The starting design is an 84-residue helical minibinder that lies against a mostly helical patch of an SCP2 domain-containing protein from Anaeromyxobacter.

Target sequence: MSTASYEALKKFFETSAAARKATRPLHDAAEVALQLDGGPAHFKVEGGKAQVHEGPAVNPDFTLHLPDGAVKRITSLPSDDVGEFGVEFFKLVLEKDPALKARVKIDAPTGQLLSHGYLSVLAQGGMKVTWWLLKNGVKNPKAAIDRLRHG

Starting design: NVLPAMYPYLTGVIDSEELTNALTKAVEDEVKGGMSKKTKKRVLKVMEKIGIKKIYKKVSKLLSKKQRKEFKKQFKEFLKILKN

Predicted structure:
Amino acid sequence: MSTASYEALKKFFETSAAARKATRPLHDAAEVALQLDGGPAHFKVEGGKAQVHEGPAVNPDFTLHLPDGAVKRITSLPSDDVGEFGVEFFKLVLEKDPALKARVKIDAPTGQLLSHGYLSVLAQGGMKVTWWLLKNGVKNPKAAIDRLRHG
Amino acid sequence: NVLPAMYPYLTGVIDSEELTNALTKAVEDEVKGGMSKKTKKRVLKVMEKIGIKKIYKKVSKLLSKKQRKEFKKQFKEFLKILKN
Repeated sequence: MSTASYEALKKFFETSAAARKATRPLHDAAEVALQLDGGPAHFKVEGGKAQVHEGPAVNPDFTLHLPDGAVKRITSLPSDDVGEFGVEFFKLVLEKDPALKARVKIDAPTGQLLSHGYLSVLAQGGMKVTWWLLKNGVKNPKAAIDRLRHG
Repeated sequence: NVLPAMYPYLTGVIDSEELTNALTKAVEDEVKGGMSKKTKKRVLKVMEKIGIKKIYKKVSKLLSKKQRKEFKKQFKEFLKILKN
């Protein structure tokens, strides 16, 4: 059974200009577990395109816990700018309200994350994302990954 | 501007606190209106100490063919900026 959050995320990743641009560099083996309030979903690359499906991931690179409030914030943002979505996402990671807090757990080794194209995704966030992360004390991507691995 | 792309590529692949600190200063300068000559020189010196070709090879190895072409172009432009 699909939920509104699942359908909104699926629509976002499969049709949004920002999402399509951001995910274009991802390797065909890239996969993300999505833990939604309504149950598990997953993101994968099929035919070079981002796809979202119901059910658990098989070999996730990382797990993303998104409450309904976080999904709404991401999917309702009126923008086609990858950087604006990146900043919104990271604001949700730092959110204290559990109804809005996005949580990230790194599942795969760092080398796999690098080879699957996530650095290129991050690079498309541009100055907005880079500066925002630095202002918030995230200066070392490897240290940030280590922290998120336990998270 | 190529600096925002260079930051995650270089700090994410090259394990060097000295390079990370120099690039962090470069981002701070850029937000305030542009890299100073001092900052450009600092970044370039650290990159030369590590090895420009070594840096390029390490990052390129992790990229697809399409990403490599764009990275090569951006990396050359970045070096050009640092030398001016």

Every structure and binding outcome here is a computational prediction, not a measurement. On binder helix 1, P4 rests on target G126 and M127, Y7 on T130 and L134, P8 on L122 and A123, and Y9 on L119, S120 and A123. Binder helix 2 lays V27, E28, E30 and V31 across target M127, T130, W131 and L134. Further along the binder, L62 meets target L114 and Q67 meets target P25. Each variant is built on, and compared with, the best design so far, which I call the working design.

With P8Y, the binder ends up with far better predicted binding. The proline touches only target L122 and A123; tyrosine keeps both, reaches L119 and T130, and hydrogen-bonds to T130. Binder L62 also gains a backbone hydrogen bond with target S115, while binder Y7 leaves target L134. Fuller packing may help, as may removing a proline from a helix. P8Y is carried forward.

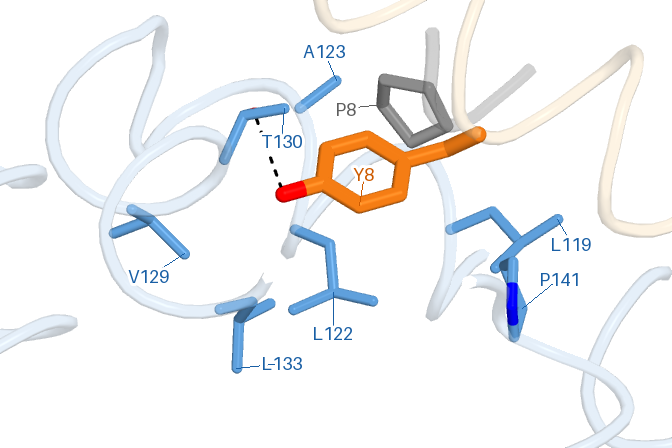
P8Y, with the old side chain gray, the new one orange, and target residues including L119, L122, A123 and T130 blue. Only one of the repeated predictions is pictured each time, with dashes for its possible hydrogen bonds; the description keeps to bonds found in a majority of the models.

Carrying V27A, the modelled complex appears far less stable than with the working design. This helix 2 valine sits against target T130 and L134, which alanine only grazes. The lost methyl groups probably supply important nonpolar packing, and V27 stays.

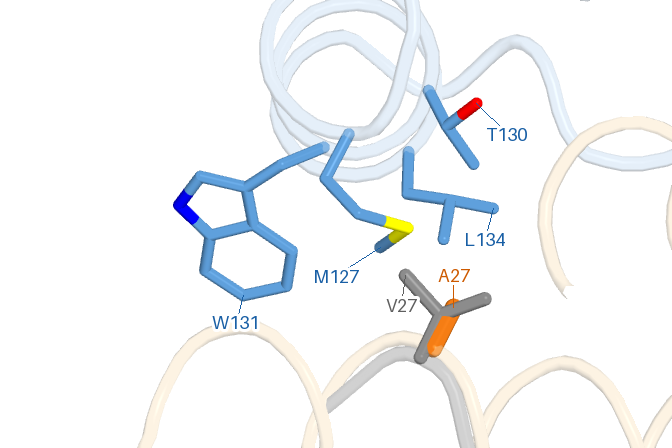
V27A beside target M127, T130, W131 and L134.

Consider Y7W with L62M. Predicted affinity is neither raised nor lowered, so neither is kept. Tryptophan retains target T130 and trades the tyrosine's hydrogen bond to the K139 backbone for packing against L134, K139, N140 and P141. On helix 4, methionine reproduces the leucine's contacts with target L114 and S115. A wider footprint need not bring a net gain.

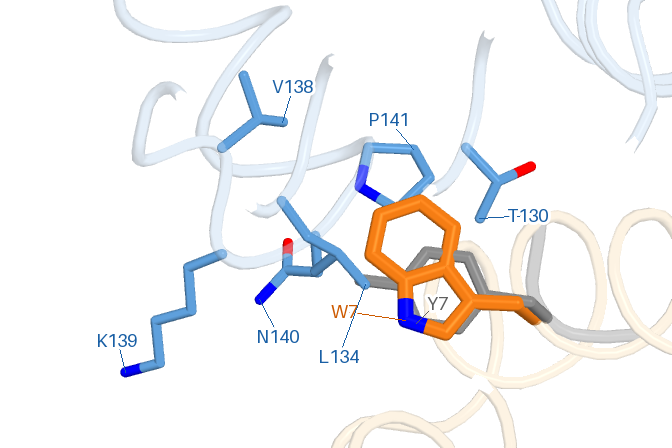
Y7W with target T130, L134, K139, N140 and P141.

As for Y8V, the binder is predicted to bind about as well as before. Valine covers target L119, L122 and A123 but gives up T130, so that hydrogen bond looks dispensable. Valine and tyrosine both replace proline and both reach target L119, which may better explain the earlier gain. The working design keeps Y8.

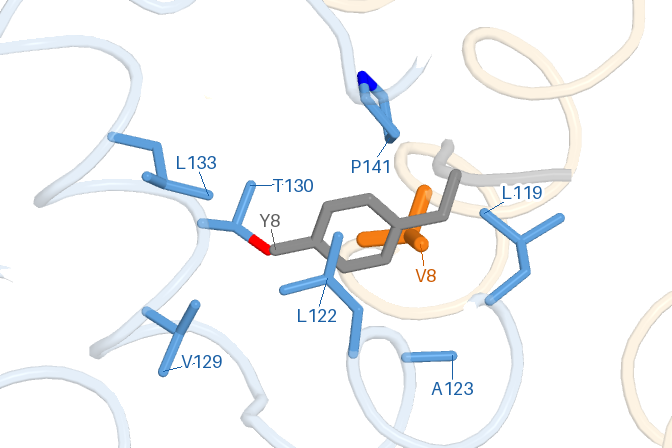
Y8V among target L119, L122, A123 and T130.

With E30L on helix 2, the computed complex appears less stable, and the mutation is dropped. Glutamate and leucine both lean on target M127. Leucine might seem the more natural partner for methionine, and the contacts do not explain the loss.

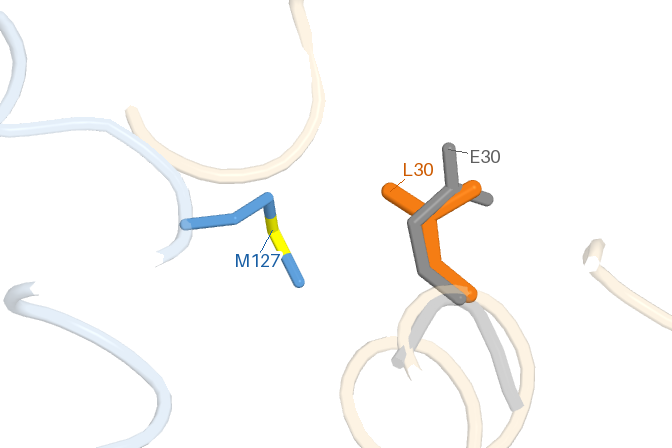
E30L next to target M127.

Take E28D together with Q67D. Relative to the working design, predicted affinity is lowered. The shorter acid at binder position 28 still touches target W131. On helix 5, Q67, by now hydrogen-bonded to the backbone of target L114, gives way to an aspartate that bonds to S120 instead. Shorter reach or the added charge could be responsible, but the mutations cannot be separated, and both are discarded.

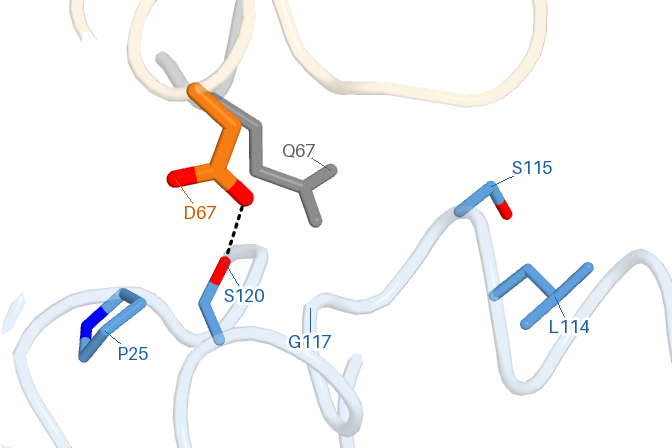
Q67D with target P25, L114, S115 and S120.

With N1W, the binder ends up far worse in predicted binding. The N-terminal asparagine only brushes target M127, whereas tryptophan settles against it, as does binder L3. These added contacts leave the decline unexplained, and N1 stays.

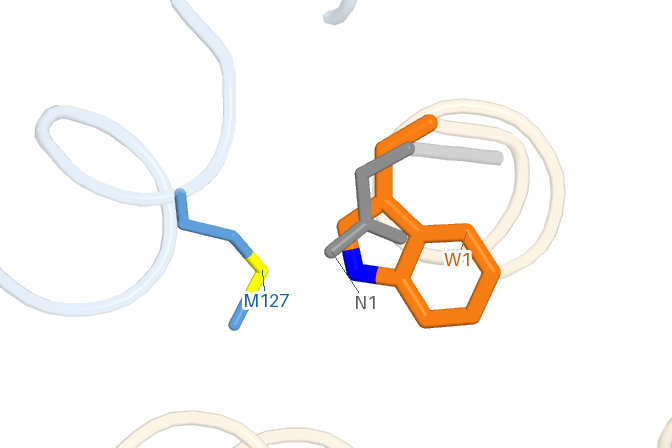
N1W beside target M127.

Carrying N1H and L63Y, the modelled complex appears much less stable. Both are loop positions with little contact beforehand; histidine now lies on target G126 and tyrosine on target L114. The larger rings may be awkward to accommodate, though neither can be blamed individually. The pair is dropped.

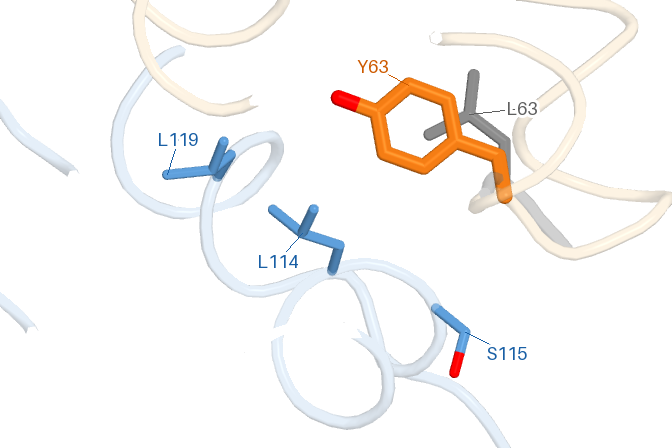
L63Y near target L114, S115 and L119.

Consider V27W. Expected affinity falls sharply. Valine fits against target T130 and L134, but the tryptophan cannot be placed reliably, so its contacts are unknown. Together with the alanine result, this suggests a space suited to something about the size of valine, which is retained.

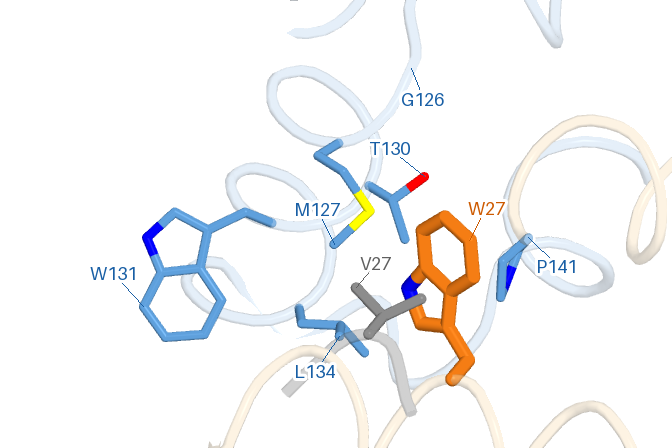
V27W with target M127, T130, W131 and L134.

As for Y9F plus V31M, predicted binding ends up about where it was. Phenylalanine stays on target L119 but lacks the hydroxyl that bonds to S120. Methionine keeps the valine's contact with target W131 and adds M127. The mutations may each be neutral or may offset one another, and neither is adopted.

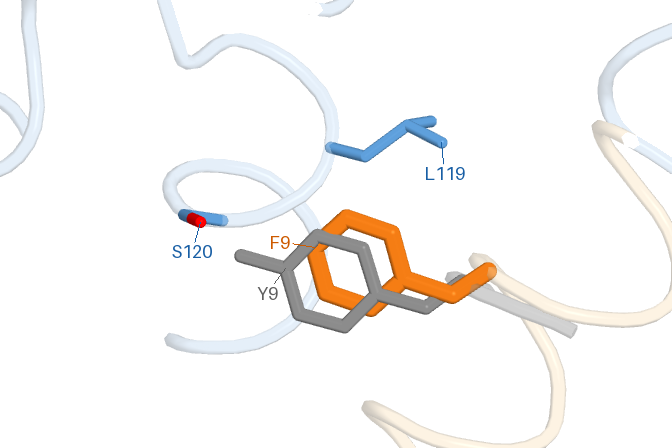
Y9F beside target L119 and S120.

With V31A, the predicted complex appears more stable, and this becomes the working design. Alanine touches target W131 just as valine does, so no new partner accounts for the gain. Perhaps the smaller side chain lets helix 2 sit more comfortably against the bulky indole; alanine also favors a helix more than valine does.

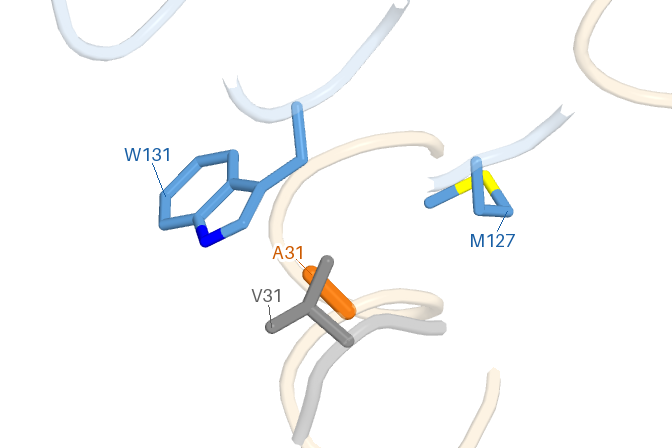
V31A with target M127 and W131.

Now take G12A with T20R. Predicted affinity is raised, and both are carried forward. On helix 1, glycine skims target P141 and K142, and alanine is similarly light against T110, L119 and K142. On helix 2, arginine reaches target N140, where threonine has no consistent partner. Binder Y7 also gains target P141, and binder Y9 and L63 gain target L114. A steadier helix, the arginine's reach, or both could be at work.

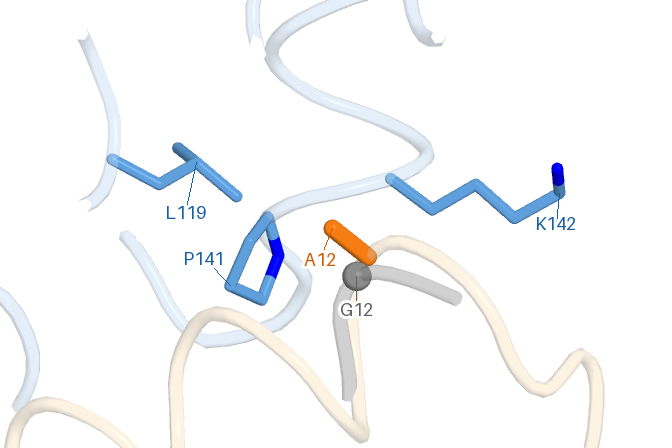
G12A near target L119, P141 and K142.

With T24Q and S64N, the binder is expected to bind much as before. Glutamine keeps the threonine's contact with target L134 and adds K139, hydrogen-bonding to its backbone. The loop serine hardly meets target H27 and S115, while asparagine rests on the former and bonds to the backbone of the latter. Such bonds may only repay the cost of displacing water. Neither mutation is kept.

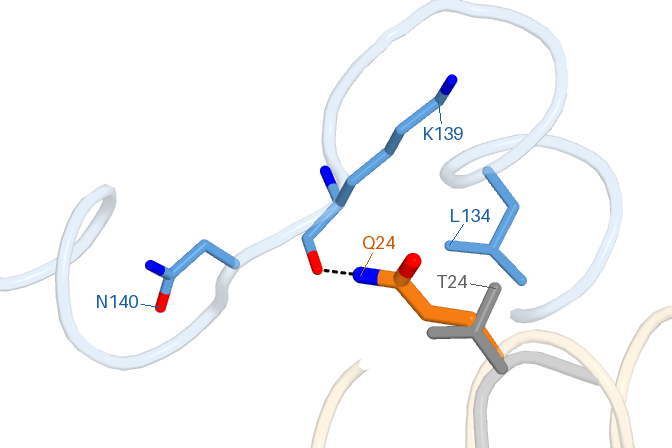
T24Q with target L134, K139 and N140.

Carrying L3I and Y9Q, the modelled complex appears about as stable as with the working design, which stands. Binder position 3 loses a faint touch on target M127. Glutamine holds on to target L119 but loses the tyrosine's L114 contact and S120 hydrogen bond. New contacts may compensate: binder V13 meets target L114, and binder K66 bonds to the backbone of target R24.

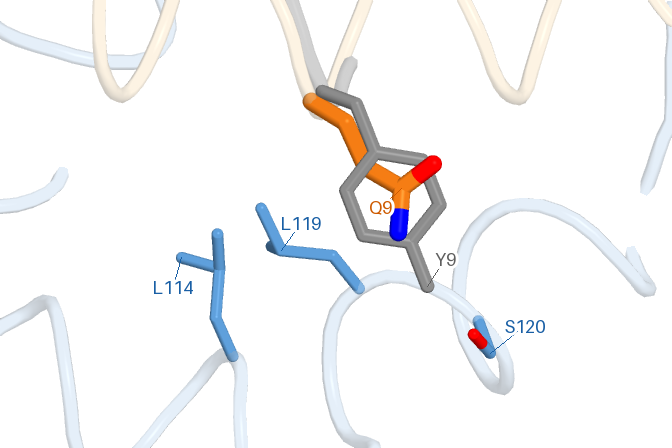
Y9Q beside target L114, L119 and S120.

Consider Y7Q. Predicted affinity is greatly lowered. The tyrosine lies against target T130 and P141, which glutamine scarcely reaches. Binder T11 also loses target P141, and binder L62 loses its backbone bond with target S115. Since the variant containing tryptophan here holds up, a broad aromatic surface is probably what matters. Y7 stays.

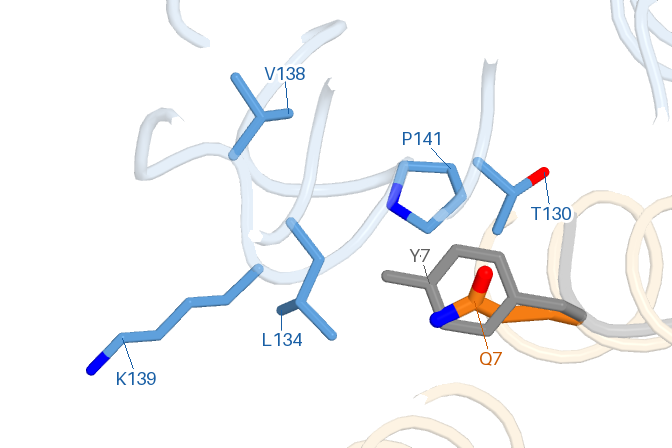
Y7Q among target T130, L134, K139 and P141.

As for Y9P, the binder ends up with roughly unchanged predicted binding. Proline only grazes target L114 and L119 and cannot make the tyrosine's bond to S120, while binder P4 gains target A123 and binder Y8 regains target L119. This supports the view that position 9 is permissive, but with no gain, Y9 remains.

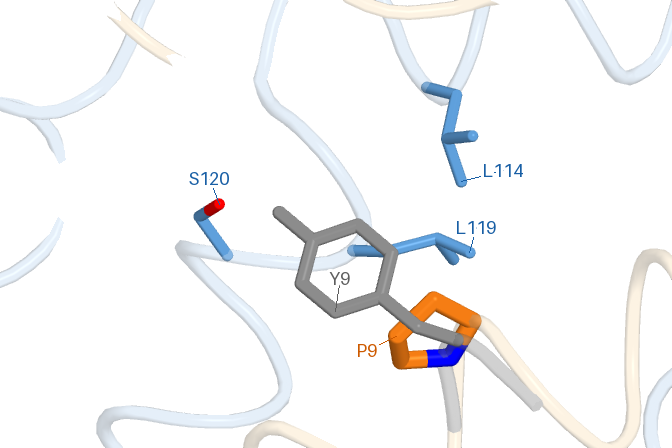
Y9P with target L114, L119 and S120.

Carrying A31L, the computed complex appears far less stable, so alanine stays. Leucine keeps target W131 and adds M127, and its branched end may crowd them. Size alone is an incomplete explanation, because the more flexible methionine reaches the same residues without a net penalty, albeit alongside Y9F and in comparison with valine.

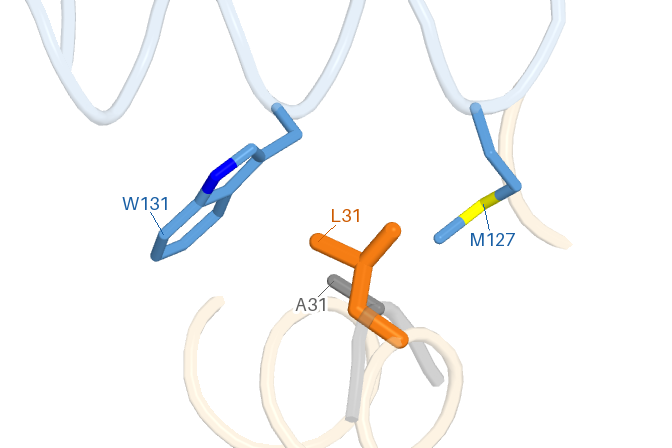
A31L beside target M127 and W131.

The best design overall combines P8Y, G12A, T20R and V31A. It is predicted to bind far better than the starting design, with a confidently modelled interface.

Final sequence: NVLPAMYYYLTAVIDSEELRNALTKAVEDEAKGGMSKKTKKRVLKVMEKIGIKKIYKKVSKLLSKKQRKEFKKQFKEFLKILKN

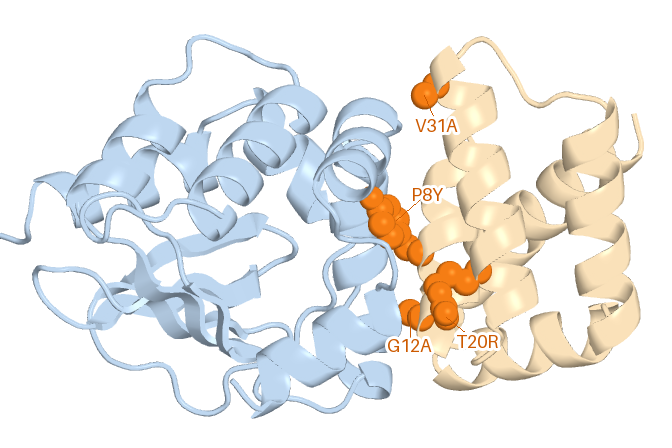
The whole final complex, with the target pale blue, the binder pale orange and the side chains that differ from the start as orange spheres.

The predictions favor a binder whose helices 1 and 2 fit closely over the target's largely nonpolar surface from L119 to P141. On helix 1, that means an aromatic residue at position 7 against target T130 and P141, and tyrosine or valine rather than proline at position 8 over target L122 and A123. Position 9 tolerates quite different side chains. On helix 2, they favor valine at 27 against target T130 and L134, alanine at 31 against W131, and glutamate over leucine at 30 beside M127. Binder A12 and R20 are favored as a pair, while L62, L63 and Q67 provide a further contact patch at target L114 and S115.

The changes to avoid, by these predictions, are shrinking or greatly enlarging binder position 27, glutamine at 7, leucine at 31 and tryptophan at 1, along with the pairs N1H/L63Y and E28D/Q67D. Additional contacts and hydrogen bonds often bring no predicted benefit here, so matching each side chain's shape to its site looks like the better guide.